Interviewer: The target is a putative TetR family transcriptional regulator from Rhodococcus. The site spans helices and loops, with both hydrophobic and charged side chains.

The target sequence: MSSGEASILTAAKALFAERGYASTTIKDIAVAAGYSPALVMKIYGSKARLYSAAIPSAPPMDEDPNADATGNIGCQLVEKLVARRESDETDPWAMLAVHVHEAPDPDAARAEIKERYVHGIARRIGDTEPGLVRSQVVVSLLLGLATGMRTLELLGEDSLSSKDLIRRYGSLIQTVVDEIEPVSEHESDISGTVEE

The starting binder, a nanobody: QVQLQESGGGLVQPGGSLRLSCAASGFSLSFYDMRWYRQAPGEEREFVAFIFAFFDITNYADSVKGRFTISRDNGKNTLYLQMNSLKPEDTAVYFCVADDDFIPDSWGQGTQVTVSS

Modelled complex:
């Protein structure tokens, strides 16, 4: 990361924390960092991408003593969707398509949701590949599951118990999380137990 | 240390109003989806209101829609719940939550709201 890139990111973190996404502009960040808005856009491409880069990587939270770094992430994600259904609460995953369709600028809304959700999942599962394909697959599976459960009332308790749903769909998602990339160097470094 | 602390609860007559506050410390709430829940004695926790981190989009339980408004002031690192036209069935302990699927949950201590009949 260049010193200019680091300065821009530091300014972005501070302004997004203080003002939030909607109330912060690329110009505000550029001025605070001592660079032009054009350079900020050249480096990051969009406000949504800069915001995704500015999100804290590891907030200080109570640690789950049973959690693995990457193990059981699939079950954890599905468990949250199931818990929201059981408590009849709003599920963000089930709202995304409606938001895009109802937005004054659907293309902008789509781009912003993509940046937030794909990069959010990428951070959660440790996906660092340029295309974030694993993360996109996980996002797709969660969107489909949330929409299927909430809009079409699929997979209710009369069809599949919540425990079995979490186990089955959690395992499906975890297969994607654990997927080895086609680049051989990365496969060698990450597979661990087979290669050691 | 990450903390959420609710305040602004109290006793109010039916039809009255209260504004609940939830002050965040140890993290910036602007980066997280935020929710209000409530729990009446002997009942399970009930969803009340939701605000996205990334968008200024809100959603509400049907029972409070049109009466309650969730908002936040990122400069003060504080989440709000404006409660109008209060009813006895709104009596509960109210909790704020940073519940973002990208990180583990963080819950507040709760503040009591009592709507006397």
């Amino acid at each position: 990361m260049s010193s200019g890139e680091a300065s821009i990111l530091t300014a972005a973190k501070a302004l997004f924390a203080e003002r939030g996404y909607a109330s912060t502009t690329i110009k505000d960040i550029a001025v605070a960092a001592g660079y032009s808005p054009a350079l900020v856009m050249k480096i990051y491409g969009s406000k949504a991408r800069l915001y995704s880069a500015a999100i804290p990587s590891a907030p200080p939270m109570d640690e789950d003593p049973n959690a693995d770094a990457t193990g059981n992430i699939g079950c954890q994600l599905v468990e949250k969707l199931v818990a929201r259904r059981e408590s009849d609460e709003t599920d963000p995953w089930a709202m995304l398509a409606v938001h895009v369709h109802e937005a004054p600028d659907p293309d902008a809304a789509r781009a912003e949701i993509k940046e937030r959700y794909v990069h959010g999942i990428a951070r959660r599962i440790g996906d660092t590949e340029p295309g974030l394909v694993r993360s996109q697959v996980v996002v797709s599976l969660l969107l489909g599951l949330a929409t299927g459960m909430r809009t079409l009332e699929l997979l209710g308790e009369d069809s599949l118990s919540s425990k079995d749903l979490i186990r089955r769909y959690g395992s499906l998602i975890q297969t994607v999380v654990d997927e080895i990339e086609p680049v051989s160097e990365h496969e060698s470094d990450i597979s661990g137990t087979v290669e050691e | 240390q990450v903390q959420l602390q609710e305040s602004g609860g109290g006793l109010v007559q039916p039809g009255g109003s209260l504004r609940l506050s939830c002050a965040a410390s140890g993290f910036s709430l602007s980066f997280y989806d935020m929710r209000w829940y409530r729990q009446a004695p002997g009942e399970e926790r009930e969803f009340v209101a939701f605000i996205f981190a990334f968008f200024d989009i809100t959603n509400y339980a049907d029972s409070v829609k049109g009466r309650f408004t969730i908002s936040r002031d990122n400069g003060k690192n504080t989440l709000y719940l404006q409660m109008n036209s209060l009813k006895p069935e709104d009596t509960a302990v109210y909790f704020c939550v940073a519940d973002d699927d990208f990180i583990p949950d963080s819950w507040g201590q709760g503040t009591q709201v009592t709507v006397s009949s």

How should I read the results?

Designer: Structures and binding effects alike are computed, not measured. Numbering is sequential along each chain and follows no antibody scheme. Each round edits the parent, the best design so far.

Interviewer: What does S30F/F54Y/F102H do?

Designer: S30 in CDR1 hydrogen-bonds to the target backbone at F16 and A17. F54 in CDR2 lies against target residues including Y21 and Y51, and F102 in CDR3 sits among target W93, R116, Y117, G120 and I121. The combination is predicted to weaken binding greatly. No reliable pose emerges, and no single edit can be blamed.

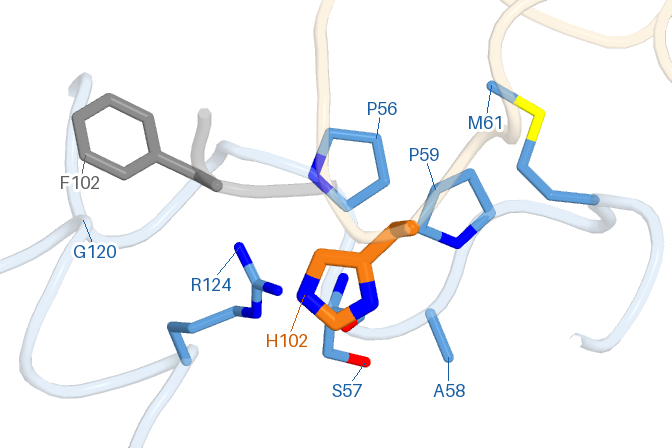
F102H laid onto the parent's pose, with the old side chain gray, the new one orange and target residues, including P59, G120 and R124, blue. Here and below, any dashes link polar atoms that lie close in one sampled model; the text counts only contacts that most of the models share.

Interviewer: And I57L/N59M/F102D?

Designer: In CDR2, I57 touches target H99 and N59 meets target T90 and M95, while F102 occupies its largely hydrophobic pocket. This variant scores far below the parent and cannot be placed reliably. Burying a carboxylate could be costly, though the other edits may contribute.

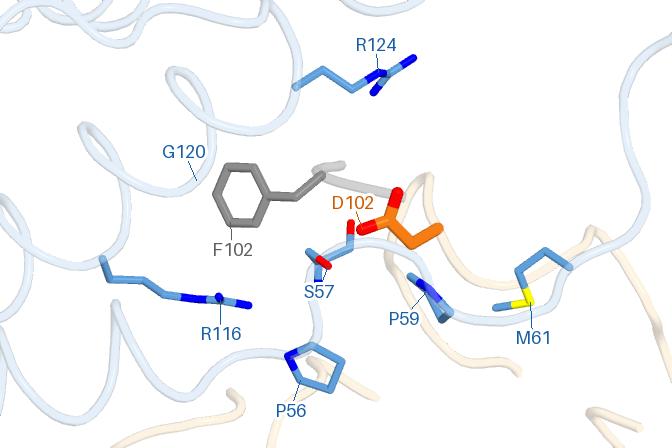
F102D laid onto the parent's pose, near target P59, R116 and R124.

Interviewer: How about R35K/I57F?

Designer: R35 in CDR1 sits near the like charge of target R84, and I57 rests on target H99. The pair is predicted to improve binding and becomes the parent. K35 remains near target R84 but gains a salt bridge to target E89, while F57 lies against target T90 and M95. Either the charge pairing or the broader ring could be responsible.

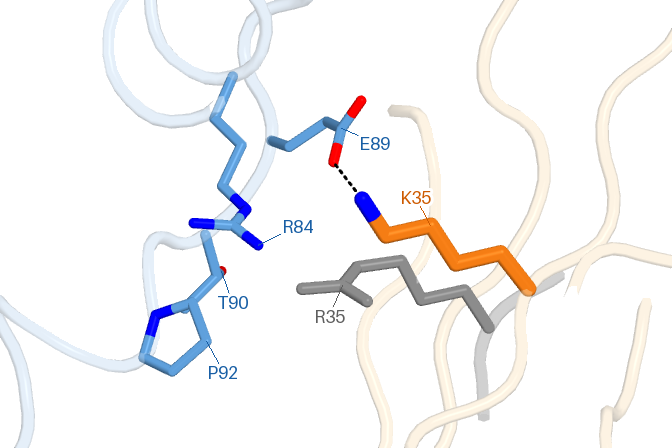
R35K with target R84, E89, T90 and P92.

Interviewer: What happens with D101G?

Designer: D101 in CDR3 forms a salt bridge with target R84 and hydrogen bonds with target W93 and R124. Glycine is expected to hurt badly, leaving no dependable pose. It probably both removes useful side-chain contacts and loosens the loop.

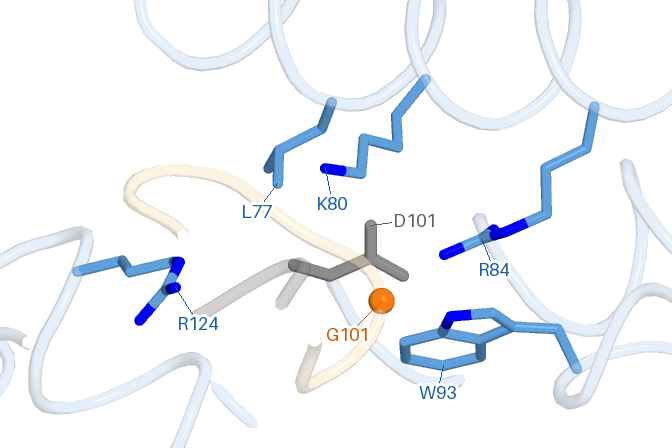
D101G with target K80, R84, W93 and R124.

Interviewer: And F102G?

Designer: This removes the ring from among target W93, Y117 and I121. The result is a far poorer predicted binder, with an uncertain placement. As a lone edit, it suggests that filling this pocket matters, although added flexibility may also play a part.

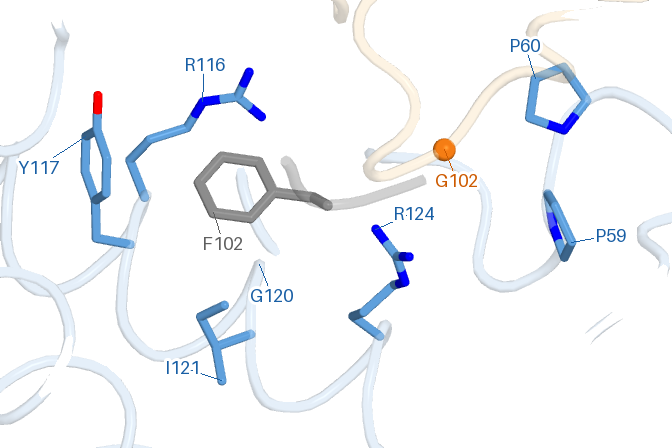
F102G laid onto the parent's pose, near target Y117, G120 and I121.

Interviewer: What about F55Y/D101R?

Designer: F55 in CDR2 touches target H99 and I113, and D101 pairs with target R84. Together the edits are predicted to impair binding severely. There is no trustworthy pose, but arginine would plausibly be repelled by target K80 and R84.

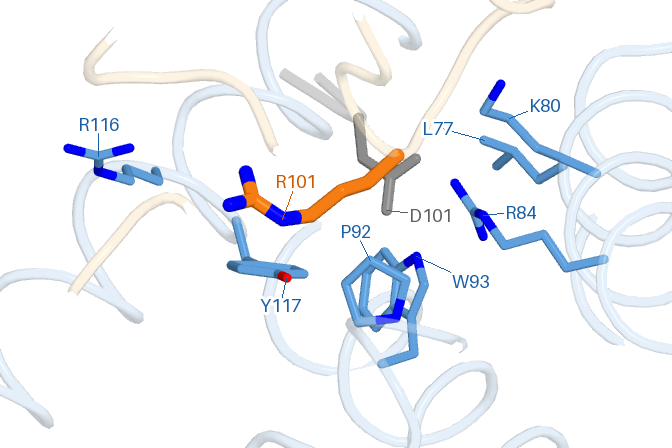
D101R with target K80, R84, W93 and R116.

Interviewer: How does F31L/F54L/F102L fare?

Designer: F31 in CDR1 contacts a target patch including F16, Y51 and I55. F54 also meets target Y51, and F102 fills its pocket. The variant scores far below the parent, without a credible pose. Leucine keeps the hydrophobic character, so ring size or shape probably matters for at least one of the three.

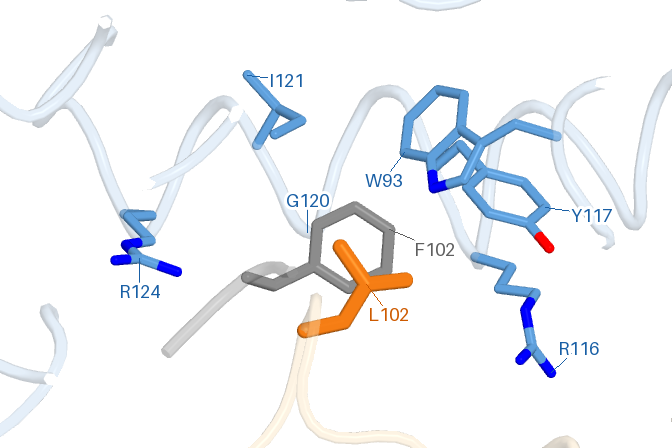
F102L with target W93, Y117, G120 and I121.

Interviewer: What does P104T do?

Designer: The binder's P104, in CDR3, only grazes target R124. Threonine is predicted to strengthen binding and is carried forward. T104 touches target M61, and its backbone hydrogen-bonds to target K80. Nearby, binder D100 switches its salt bridge from target R116 to R124, and binder D101 trades its bridge to target R84 for a backbone hydrogen bond. Removing proline's constraint may let the loop settle more favorably.

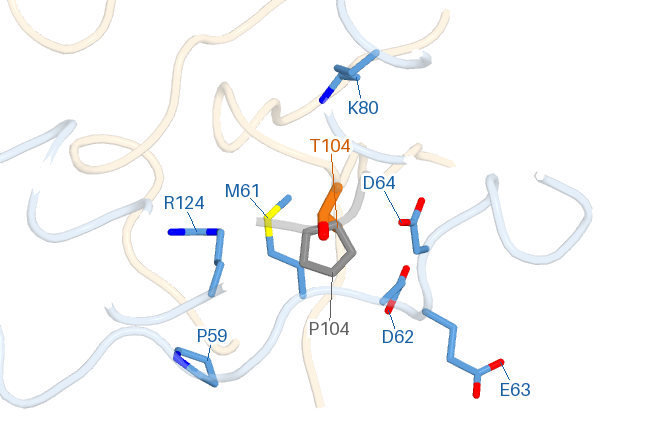
P104T with target M61, K80 and R124.

Interviewer: And F55V?

Designer: F55 lies against target H99 and I113. Predicted binding is essentially unchanged, so the parent stays. Valine merely brushes target H99, while binder F52 picks up target T90. The ring at 55 seems dispensable.

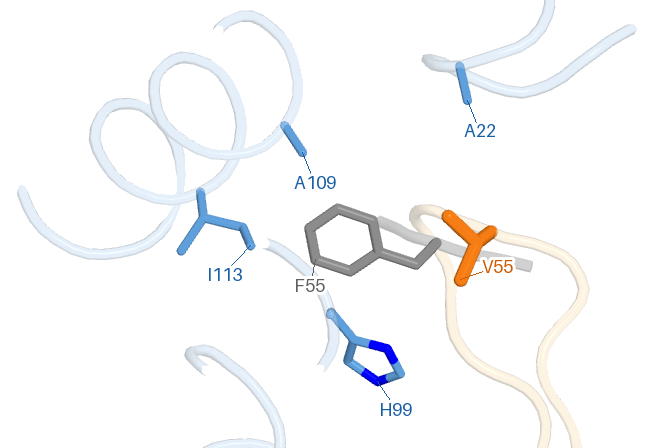
F55V with target H99, A109 and I113.

Interviewer: How about I103V?

Designer: In this parent, I103 of CDR3 nestles against target I73, Q76 and L77. Shortening it is expected to hurt greatly. V103 instead touches target M61 and makes a backbone hydrogen bond to target K80, while binder D101 loses its backbone bonds to target R84 and W93. Valine may be too short to hold the loop against that helix.

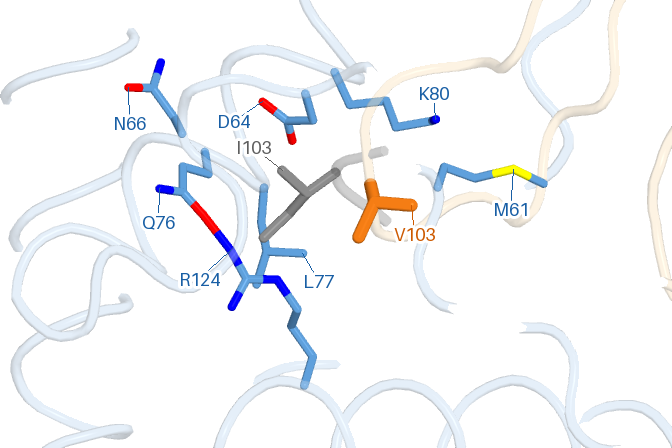
I103V with target M61, Q76, L77 and K80.

Interviewer: What comes of S28P/F55Y?

Designer: S28 in CDR1 has no consistent partner, and F55 touches target H99 and I113. The variant scores about level with the parent and is not kept. P28 meets target A17, and Y55 retains target H99. This tolerance of tyrosine points to D101R as the likelier problem in the earlier pair.

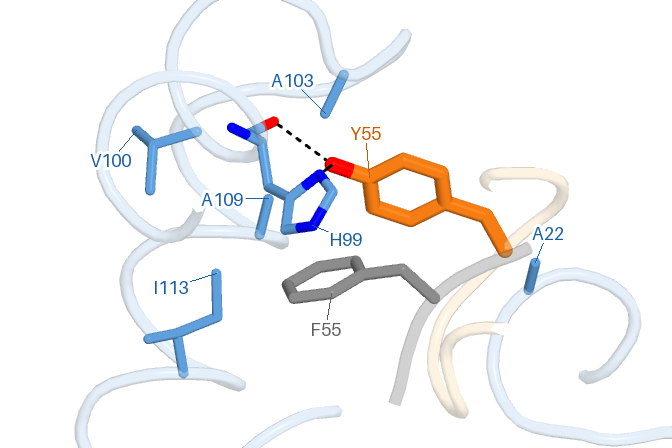
F55Y with target H99, A109 and I113.

Interviewer: And Y32G/I103L?

Designer: Y32 in CDR1 rests on target A58 and M61, and I103 on target I73, Q76 and L77. This is a much poorer predicted binder. G32 hardly reaches target R116, whereas L103 keeps target Q76 and L77 and adds R124 and K80. Losing the tyrosine looks the likelier cause, but the round does not isolate it.

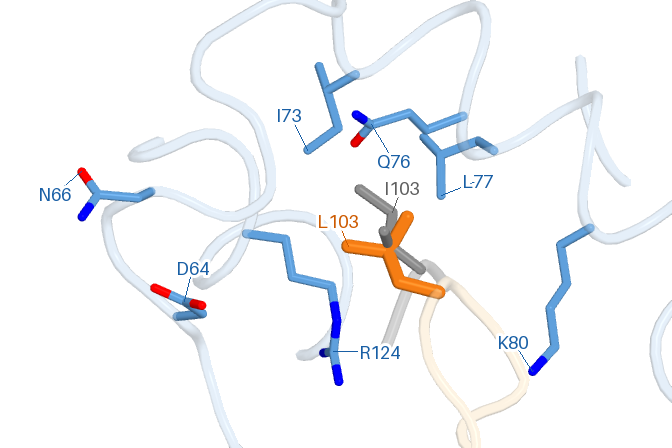
I103L with target Q76, L77, K80 and R124.

Interviewer: What about Y32I/T104S?

Designer: Both old residues touch target M61, with Y32 also on target A58 and T104's backbone bonded to target K80. The pair is predicted to weaken binding sharply. I32 finds no lasting contact, and S104 hydrogen-bonds to target D64 instead. Lost packing around target M61 may explain this, through either edit.

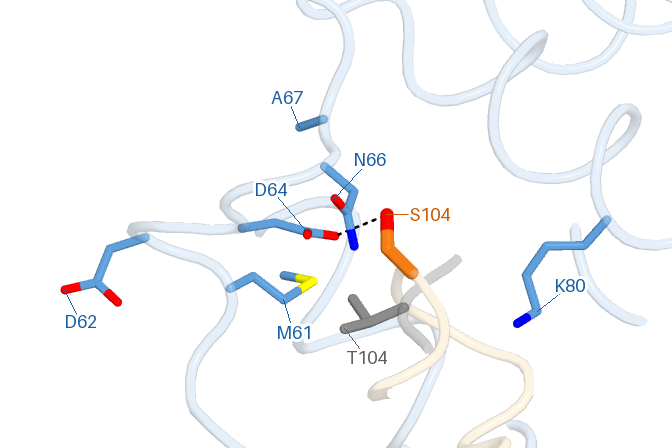
T104S with target M61, D64 and K80.

Interviewer: How does S30V/D101I/F102I do?

Designer: S30 now just skims target Y51. D101 has a salt bridge to target R116 and a hydrogen bond to target Y117, beside F102 in its pocket. The variant scores below the parent. In a shifted pose, V30 meets target Y21 and Y51, I101 meets target W93, R116 and Y117, and I102 meets target L77, I121 and R124. The new hydrophobic contacts apparently fall short of replacing the charge and the ring.

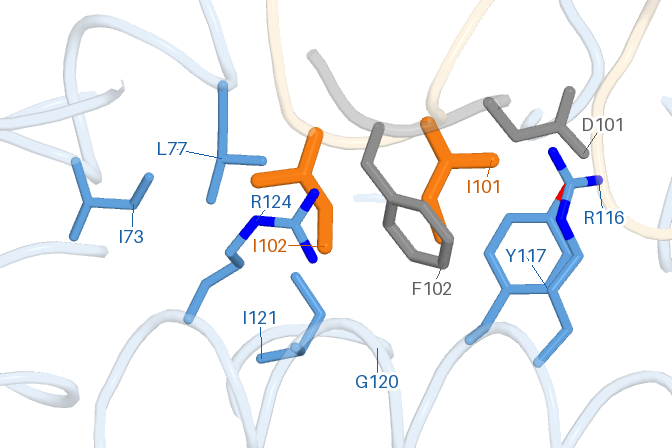
F102I and D101I with target L77, R116, Y117 and I121.

Interviewer: And F54K/F55G/I103L?

Designer: F54 now contacts target E112, I113 and R116, F55 contacts target H99 and I113, and I103 contacts target I73, Q76 and L77. The combination is predicted to improve binding and is kept. The pose shifts: K54 touches target E112, G55 has no stable partner, and L103 meets target N66, Q76 and R124, with a backbone hydrogen bond to target K80. Binder F31 moves from target Y51 and I55 to A58 and P59. A less bulky CDR2 may let the nanobody reseat, but no edit can take the credit alone.

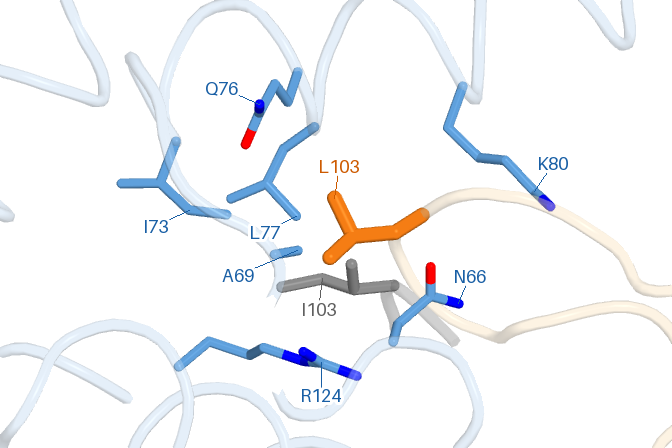
I103L with target N66, Q76, K80 and R124.

Interviewer: Which design is best overall?

Designer: That one, a far better predicted binder than the start, carrying R35K/F54K/F55G/I57F/I103L/P104T.

Its sequence: QVQLQESGGGLVQPGGSLRLSCAASGFSLSFYDMKWYRQAPGEEREFVAFIFAKGDFTNYADSVKGRFTISRDNGKNTLYLQMNSLKPEDTAVYFCVADDDFLTDSWGQGTQVTVSS

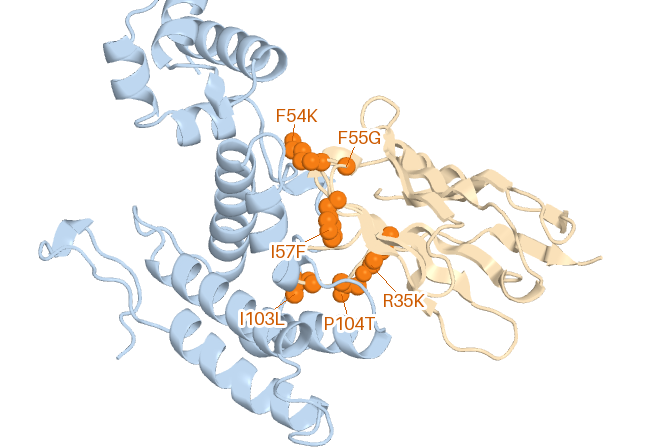
The whole final complex, with the target pale blue, the binder pale orange and side chains that differ from the start as orange spheres.

Interviewer: So what does this target want from a binder?

Designer: The predictions favor an interface carried by CDR3. That means phenylalanine at 102 among target W93, Y117 and I121, aspartate at 101 beside the target's arginines, isoleucine or leucine at 103, and threonine over proline at 104. Binder D99 and D105 add salt bridges to target K80.

With less certainty, since those edits come in groups, they favor aromatic rings at 31 and 32 against the target loop around P59, lysine at 35 facing target E89, and phenylalanine at 57 on target M95. The ring at 55 appears optional, and the one at 54 can go in the final combination. The predictions argue against glycine at 101 or 102, valine at 103 and, probably, a positive charge at 101 or a negative one at 102.